User: A phenylalanine on one of the target's helices sits amid the binding site, with acidic residues close by. The target is a TIGR04222 domain-containing membrane protein from Streptomyces, possibly just one domain of it.

Target sequence: MDSDATNRLAPHEIAFLRGGRRAAATVAVLALQARGAIGPGRGGTMRTTGPAHGAGTDLPALPQLTKTVHAALYRPAGMRQLLDREPVALALIDLRFELTVAGLLRVFPPGRTRAGRRTLRDLRDRHPLPATGRGLSFDDRLLAVALYGDRALTRLVPRFAREAGLLGRGGTTERELPQSWGGGSGGFSCGSV

Starting 63-residue minibinder: DEEAIEALISLLEALFADFRGGSPRYERVFDRMIDRLEAKAKDEESKRRLRRLRRRFRRRARR

Folding the sequences together gives this model.
């Protein structure tokens, strides 16, 4: 076993590094959808449709953000509402904190460090956006969404992304860098400090 | 590194100002973050800020 591989960023961490709270939550939702644990609801919402891991399954433990998103969707929500639910907002604050401690994000000004930008560049060089989803494992789909956002969603998971309201209506990319704490209270802005 | 730690302490202090209390999930996450920063902090001012911050969170949680 390669210890470097165990220290690498998970797809939801990569997504946060690329595009912040919404990007990370999108990857968590996709992981749950693949397990049958969530599905689309009415009007661009998401809802639970099963346990986060099937009873008695051998599935690996889910990341904390992913478990938290599943629990939060007991009541259906769109992405904006989901991001504001306290448990999810707190999990995203924790994720931002860990990426900051790892040297990949800055508190002020908000954004990626030089190491964070290099990490993304290196990952994209090794994992170009697939042309199709044919033959692509689900883990590779998650990684593509983490690295490329709406382009990967549209290409690889278009129906669920549309039905669940995961695509940005005004754009093909998620350009938001990590910003202030992305909690339900509107978050802290680092600009003044 | 040191600048990052100081910025994270300031961010936690600001987050505490937004925290309305009564959420055990916030406490567990904050205690863990404070532990992480205490392990990395090298100066006594940062350590004092972190000890004060932890006490304030715990005091508020008991209400």
């Amino acid at each position: 076993m390669d210890s470097d591989a165990t220290n690498r960023l998970a797809p939801h961490e990569i997504a946060f590094l690329r595009g912040g709270r919404r990007a990370a939550a999108t990857v968590a939702v996709l992981a749950l959808q693949a397990r049958g644990a969530i599905g689309p609801g009415r009007g661009g919402t998401m809802r639970t449709t099963g346990p986060a891991h099937g009873a008695g399954t051998d599935l690996p433990a889910l990341p904390q953000l992913t478990k938290t998103v599943h629990a939060a969707l007991y009541r259906p929500a769109g992405m904006r509402q989901l991001l504001d639910r306290e448990p999810v907002a707190l999990a995203l604050i924790d994720l931002r904190f860990e990426l900051t401690v790892a040297g990949l994000l800055r508190v002020f000004p908000p954004g990626r460090t030089r190491a964070g930008r290099r990490t993304l560049r290196d990952l994209r060089d090794r994992h170009p956006l697939p042309a199709t989803g044919r033959g692509l494992s689900f883990d590779d789909r998650l990684l593509a969404v983490a690295l490329y956002g709406d382009r990967a969603l549209t290409r690889l998971v278009p129906r669920f992304a549309r039905e669940a309201g995961l695509l940005g209506r005004g754009g093909t990319t998620e350009r938001e860098l990590p910003q202030s704490w992305g909690g339900g209270s509107g978050g802290f802005s680092c600009g003044s400090v | 590194d040191e600048e990052a730690i100081e910025a994270l302490i300031s961010l936690l202090e600001a987050l505490f100002a937004d925290f309305r209390g009564g959420s055990p999930r916030y406490e567990r996450v904050f205690d863990r973050m404070i532990d992480r920063l205490e392990a990395k902090a090298k100066d006594e001012e940062s350590k004092r800020r972190l000890r004060r911050l932890r006490r304030r969170f715990r005091r508020r949680a008991r209400r």

How do the two meet?

Expert: The binder's first helix lies against target F97, T100, V101, V107 and W181, while its second follows the target helix from E86 to V101. All structures and outcomes here are computed, not measured.

User: Is the substitution R32Y likely to make the binder stickier toward the target?

Expert: No, it is predicted to be far less sticky. R32, on the binder's second helix, forms salt bridges with target D94 and E98. With tyrosine, no reliable binding arrangement emerges, suggesting that this acidic patch needs a positive partner.

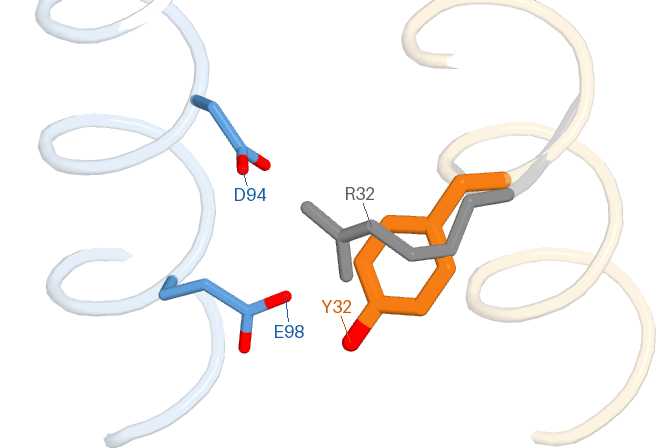
R32Y overlaid on the earlier pose, with the old side chain gray, the new one orange, and target D94 and E98 blue. Here and below, any dashes link polar atoms that lie close in one sampled model; some don't hold up in repeat predictions, and the text doesn't count them.

User: With A4L, would binding suffer?

Expert: No, predicted binding improves, and this design becomes the current lead. Neither alanine nor leucine at this first-helix position touches the target consistently, so contacts don't explain the gain, though the binder shifts. A4L carries forward.

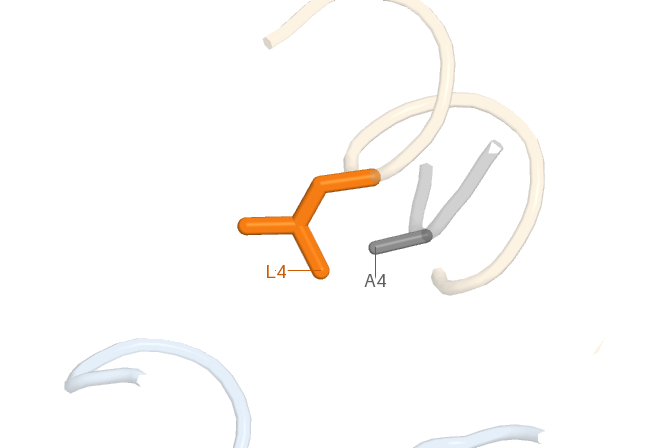
A4L, with no target residue close enough to draw.

User: Would M33Q hurt how the binder sticks?

Expert: Yes, it's predicted to hurt badly. M33, on the second helix, rests against target I93, D94 and F97. Glutamine keeps F97 and hydrogen-bonds to D94 but loses I93, and binder R36 comes off F97. A polar tip probably substitutes poorly for nonpolar packing here.

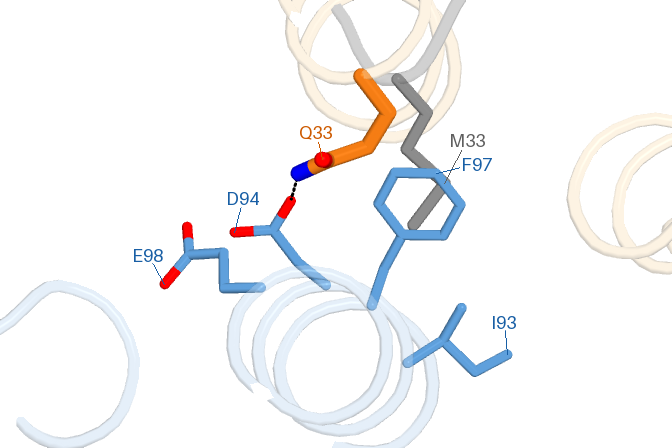
M33Q beside target I93, D94, F97 and E98.

User: After M33Y, does it bind more or less avidly?

Expert: Far less avidly, the predictions say. Tyrosine keeps methionine's partners and adds hydrogen bonds to target D94's side chain and backbone. The binder shifts, and its R25 pairs with target E86. These added contacts don't explain the loss, but the site may prefer a slender, flexible, nonpolar chain.

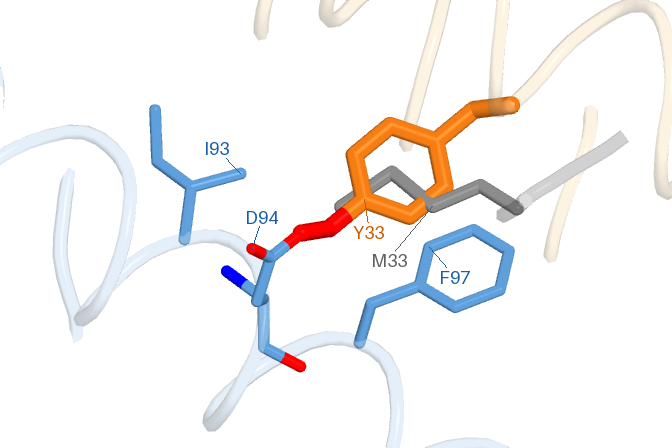
M33Y beside target I93, D94 and F97.

User: Is L11R+M33K likely to make it stickier?

Expert: No, it is expected to be much less sticky. L11, on the first helix, lies against target V107 and W181, and M33 against I93, D94 and F97. The variant has no dependable placement. Charges in these largely nonpolar spots are plausibly costly, though neither substitution can be blamed separately.

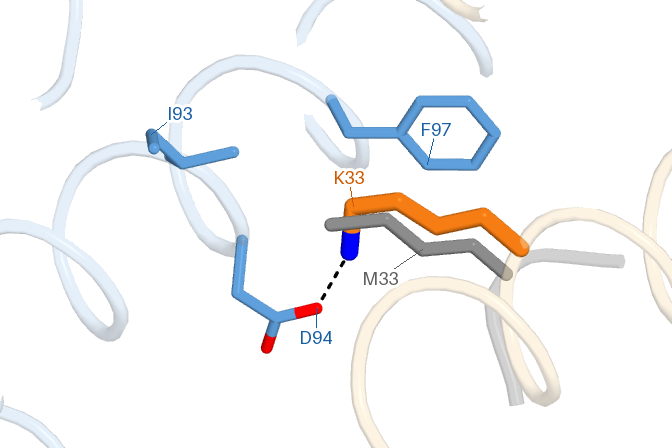
M33K beside target I93, D94 and F97.

User: With L8H+R25L, would binding suffer?

Expert: Yes, predicted binding suffers. L8, on the first helix, spans target F97, T100, V101 and V107, whereas histidine reaches only F97. On the second helix, leucine trades R25's contacts with target P87 and L90 for D84 and E86. The binder docks differently, and either substitution could be responsible.

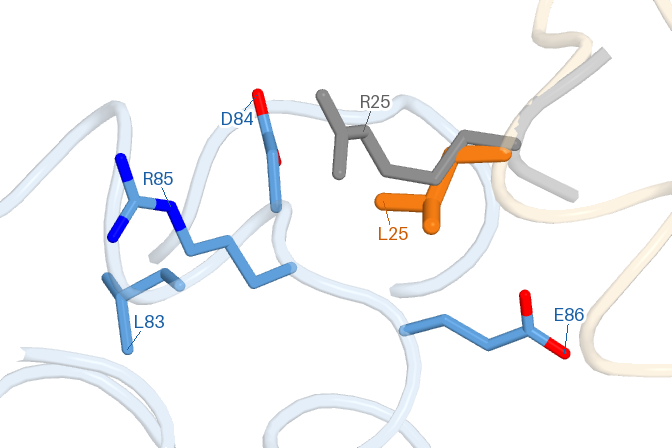
R25L near target L83, D84, R85 and E86, with the old binder overlaid on the new pose.

User: Would R20E+M33L hurt?

Expert: Yes, it's predicted to hurt severely. Binder R20 sits in a loop without a lasting target contact, while M33 touches target I93, D94 and F97. No convincing complex emerges. Branched leucine may fit poorly, but the charge reversal could also matter.

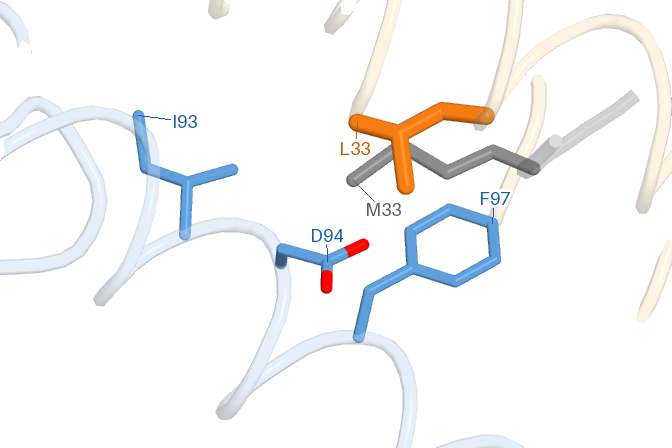
M33L beside target I93, D94 and F97.

User: After F19L, is binding more or less avid?

Expert: Less avid, by prediction. Neither residue at this binder loop position holds a stable target contact, so the cause is unclear. The binder shifts, perhaps because phenylalanine helps shape the loop.

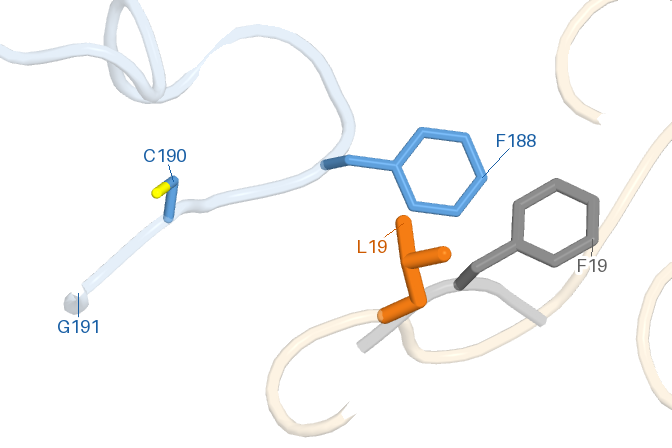
F19L near target F188, C190 and G191.

User: Is L15S likely to make it stickier?

Expert: No, predicted binding is about the same, and the current lead stays. L15, on the first helix, touches target I93 and W181. Serine keeps only I93, while binder L11 picks up target R96, possibly compensating.

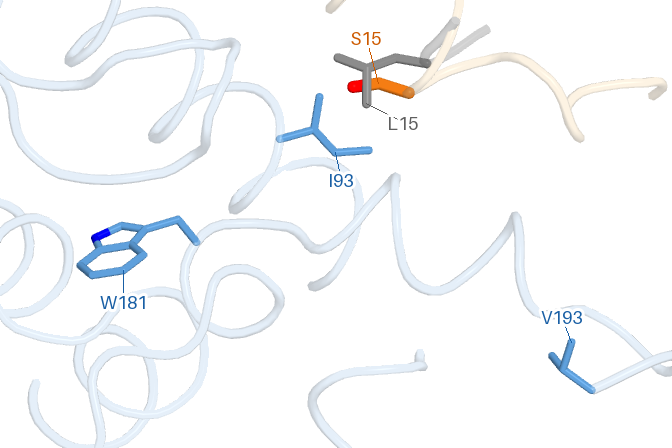
L15S near target I93, W181 and V193.

User: With R25Q+Y26H, would binding suffer?

Expert: No, computed binding improves, and both substitutions enter the current lead. Early in the second helix, glutamine keeps R25's contact with target L90 but drops P87. Histidine keeps Y26's contact with L90 and also nestles against target E86, hydrogen-bonding to it. The binder shifts, and its L12 leaves target F97. The new bond may help, but the credit belongs to the pair.

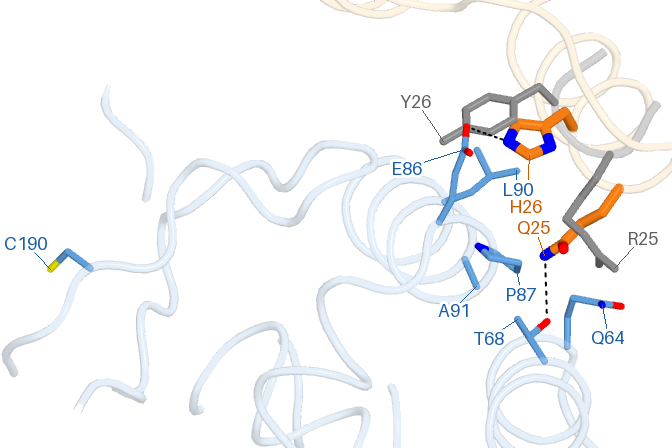
R25Q+Y26H with target residues including E86, P87 and L90.

User: Would L8M+V29M hurt?

Expert: Yes, it's predicted to hurt. M8 keeps target F97, T100 and V107 but loses L8's contact with V101. On the second helix, M29 keeps target L90 and swaps V29's contact with D94 for I93. The binder moves, so the longer chains may fit less snugly, though their effects can't be separated.

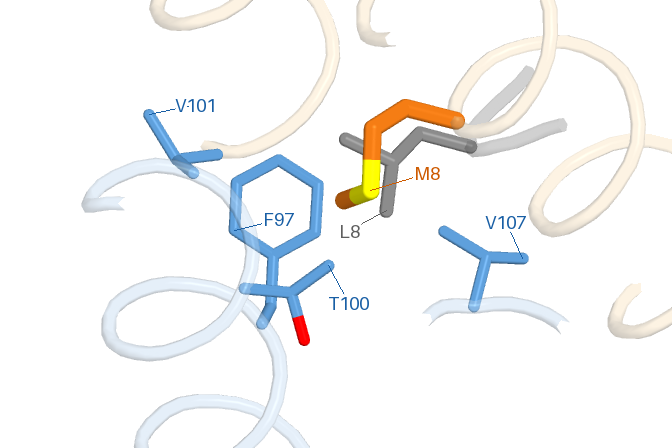
L8M beside target F97, T100, V101 and V107.

User: After Q25M, is binding more or less avid?

Expert: Less avid in the model. Q25 touches target L90, and methionine adds T68 and P87 as the binder shifts. The wider contact doesn't explain the decline, but this edge position may suit a neutral polar group better.

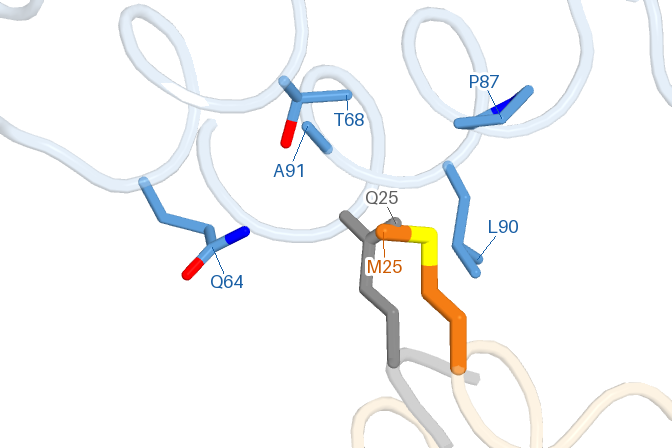
Q25M with target residues including T68, P87 and L90.

User: Is L8Q+L37A likely to make it stickier?

Expert: No, it is predicted to be far less sticky. L8 and L37 meet target F97 from different binder helices, with L8 also covering its nonpolar neighbours. The variant finds no trustworthy pose. Making one leucine polar while shortening the other probably strips cover from that ring.

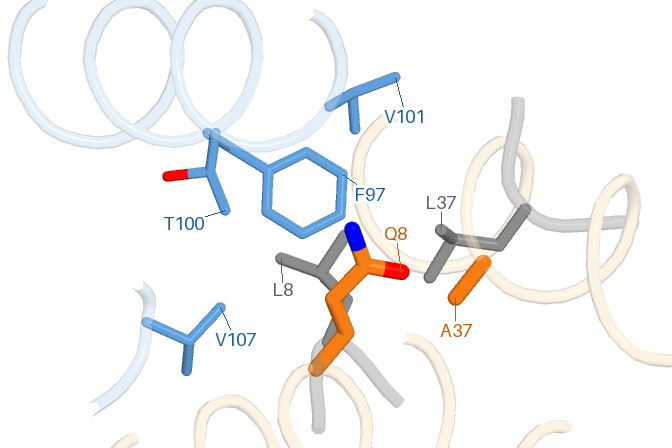
L8Q+L37A near target F97, T100, V101 and V107.

User: With M33L+R36V, would binding suffer?

Expert: Yes, predicted binding suffers greatly. R36, a helical turn beyond M33, lies along target F97 and E98 and forms a salt bridge with E98. Valine has neither that reach nor that charge, and leucine may disturb M33's fit at target I93, D94 and F97. The docking becomes uncertain, with neither substitution isolated.

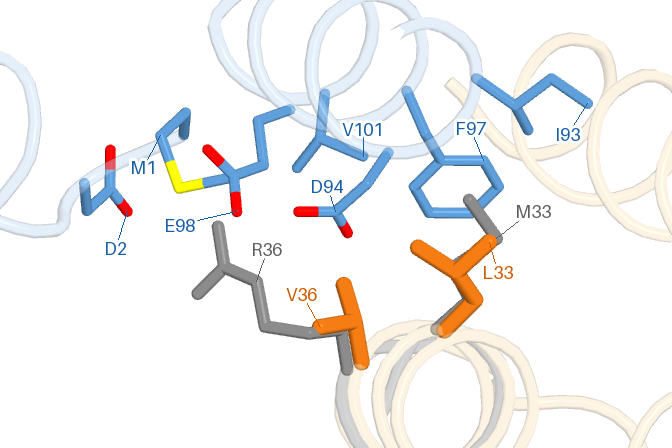
M33L+R36V with target residues including I93, D94, F97 and E98.

User: Would L37F hurt?

Expert: Yes, it's predicted to hurt a great deal. L37, on the second helix, presses against target F97, and with phenylalanine no credible arrangement appears. Aromatic rings can pair well, but there may be no room for another here.

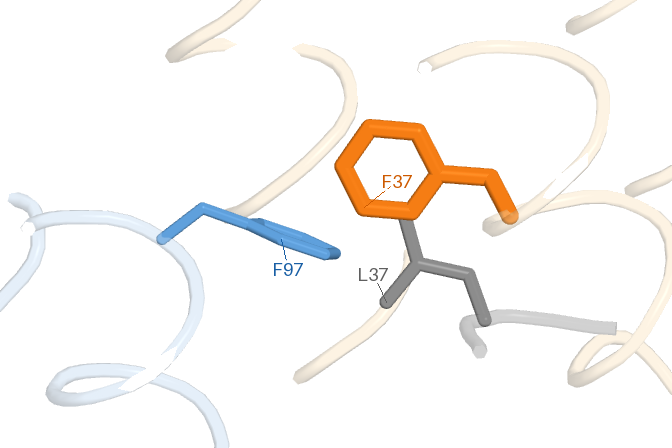
L37F beside target F97.

User: After K40Y, is binding more or less avid?

Expert: Much less avid, as modelled. K40, late in the second helix, touches target V101, and so does tyrosine. However, the binder shifts, its L12 gaining target F97 and its L11 losing target W181. The rigid ring may unsettle packing farther away.

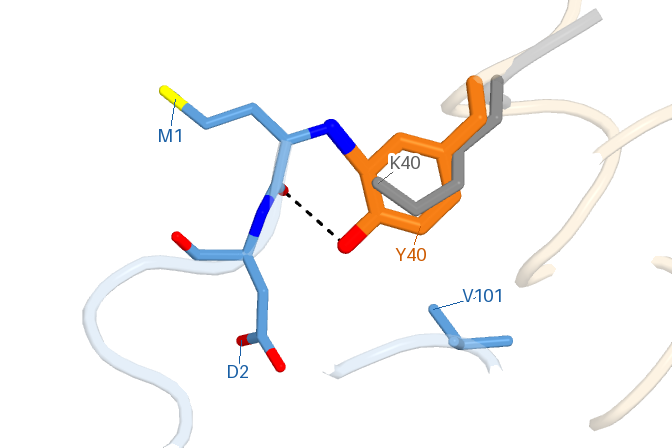
K40Y near target M1, D2 and V101.

User: Is L12V likely to make it stickier?

Expert: Yes, it is predicted to be stickier and becomes the current lead. L12, on the first helix, has no consistent target contact, and valine only grazes target F97. That hardly explains the gain, though a smaller side chain may let the binder settle better as it shifts.

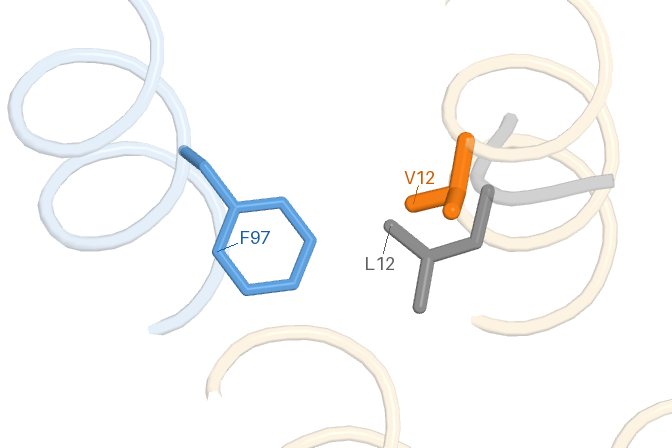
L12V near target F97.

User: Which design comes out best, and what does this target want?

Expert: The best is A4L+L12V+R25Q+Y26H, with a confidently modelled interface and far better predicted binding than the start.

Final sequence: DEELIEALISLVEALFADFRGGSPQHERVFDRMIDRLEAKAKDEESKRRLRRLRRRFRRRARR

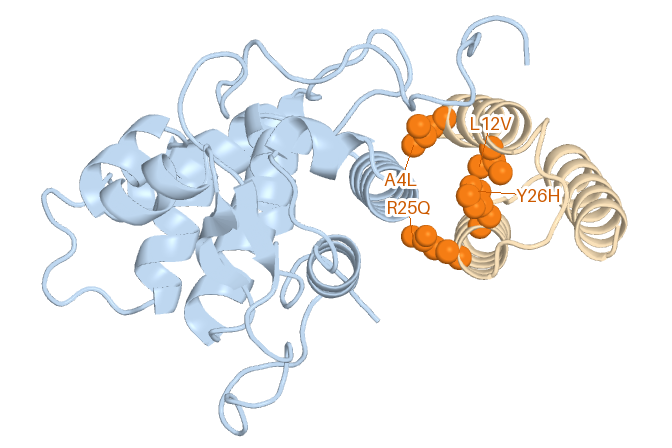
The final complex, with the target pale blue, the binder pale orange and changed side chains as orange spheres.

The predictions favor nonpolar side chains fitted around target F97: leucine at binder positions 8 and 37, and methionine at 33, which also reaches target I93. Binder A7, L11 and L15 extend this surface over target V107, W181 and F188, although position 15 tolerates serine.

They also favor arginines at binder 32 and 36, facing target D94 and E98, with V29 against target L90 and K40 against target V101. Near target E86 and P87, they prefer binder Q25 and H26 together, which hydrogen-bond to P87's backbone and to E86, respectively, in the final model. Leucine at 4, valine at 12 and phenylalanine at 19 are favored despite little direct contact.

The predictions discourage aromatic rings at binder 32, 33, 37 and 40, polar or charged replacements around target F97, and adding contacts at the expense of the overall fit.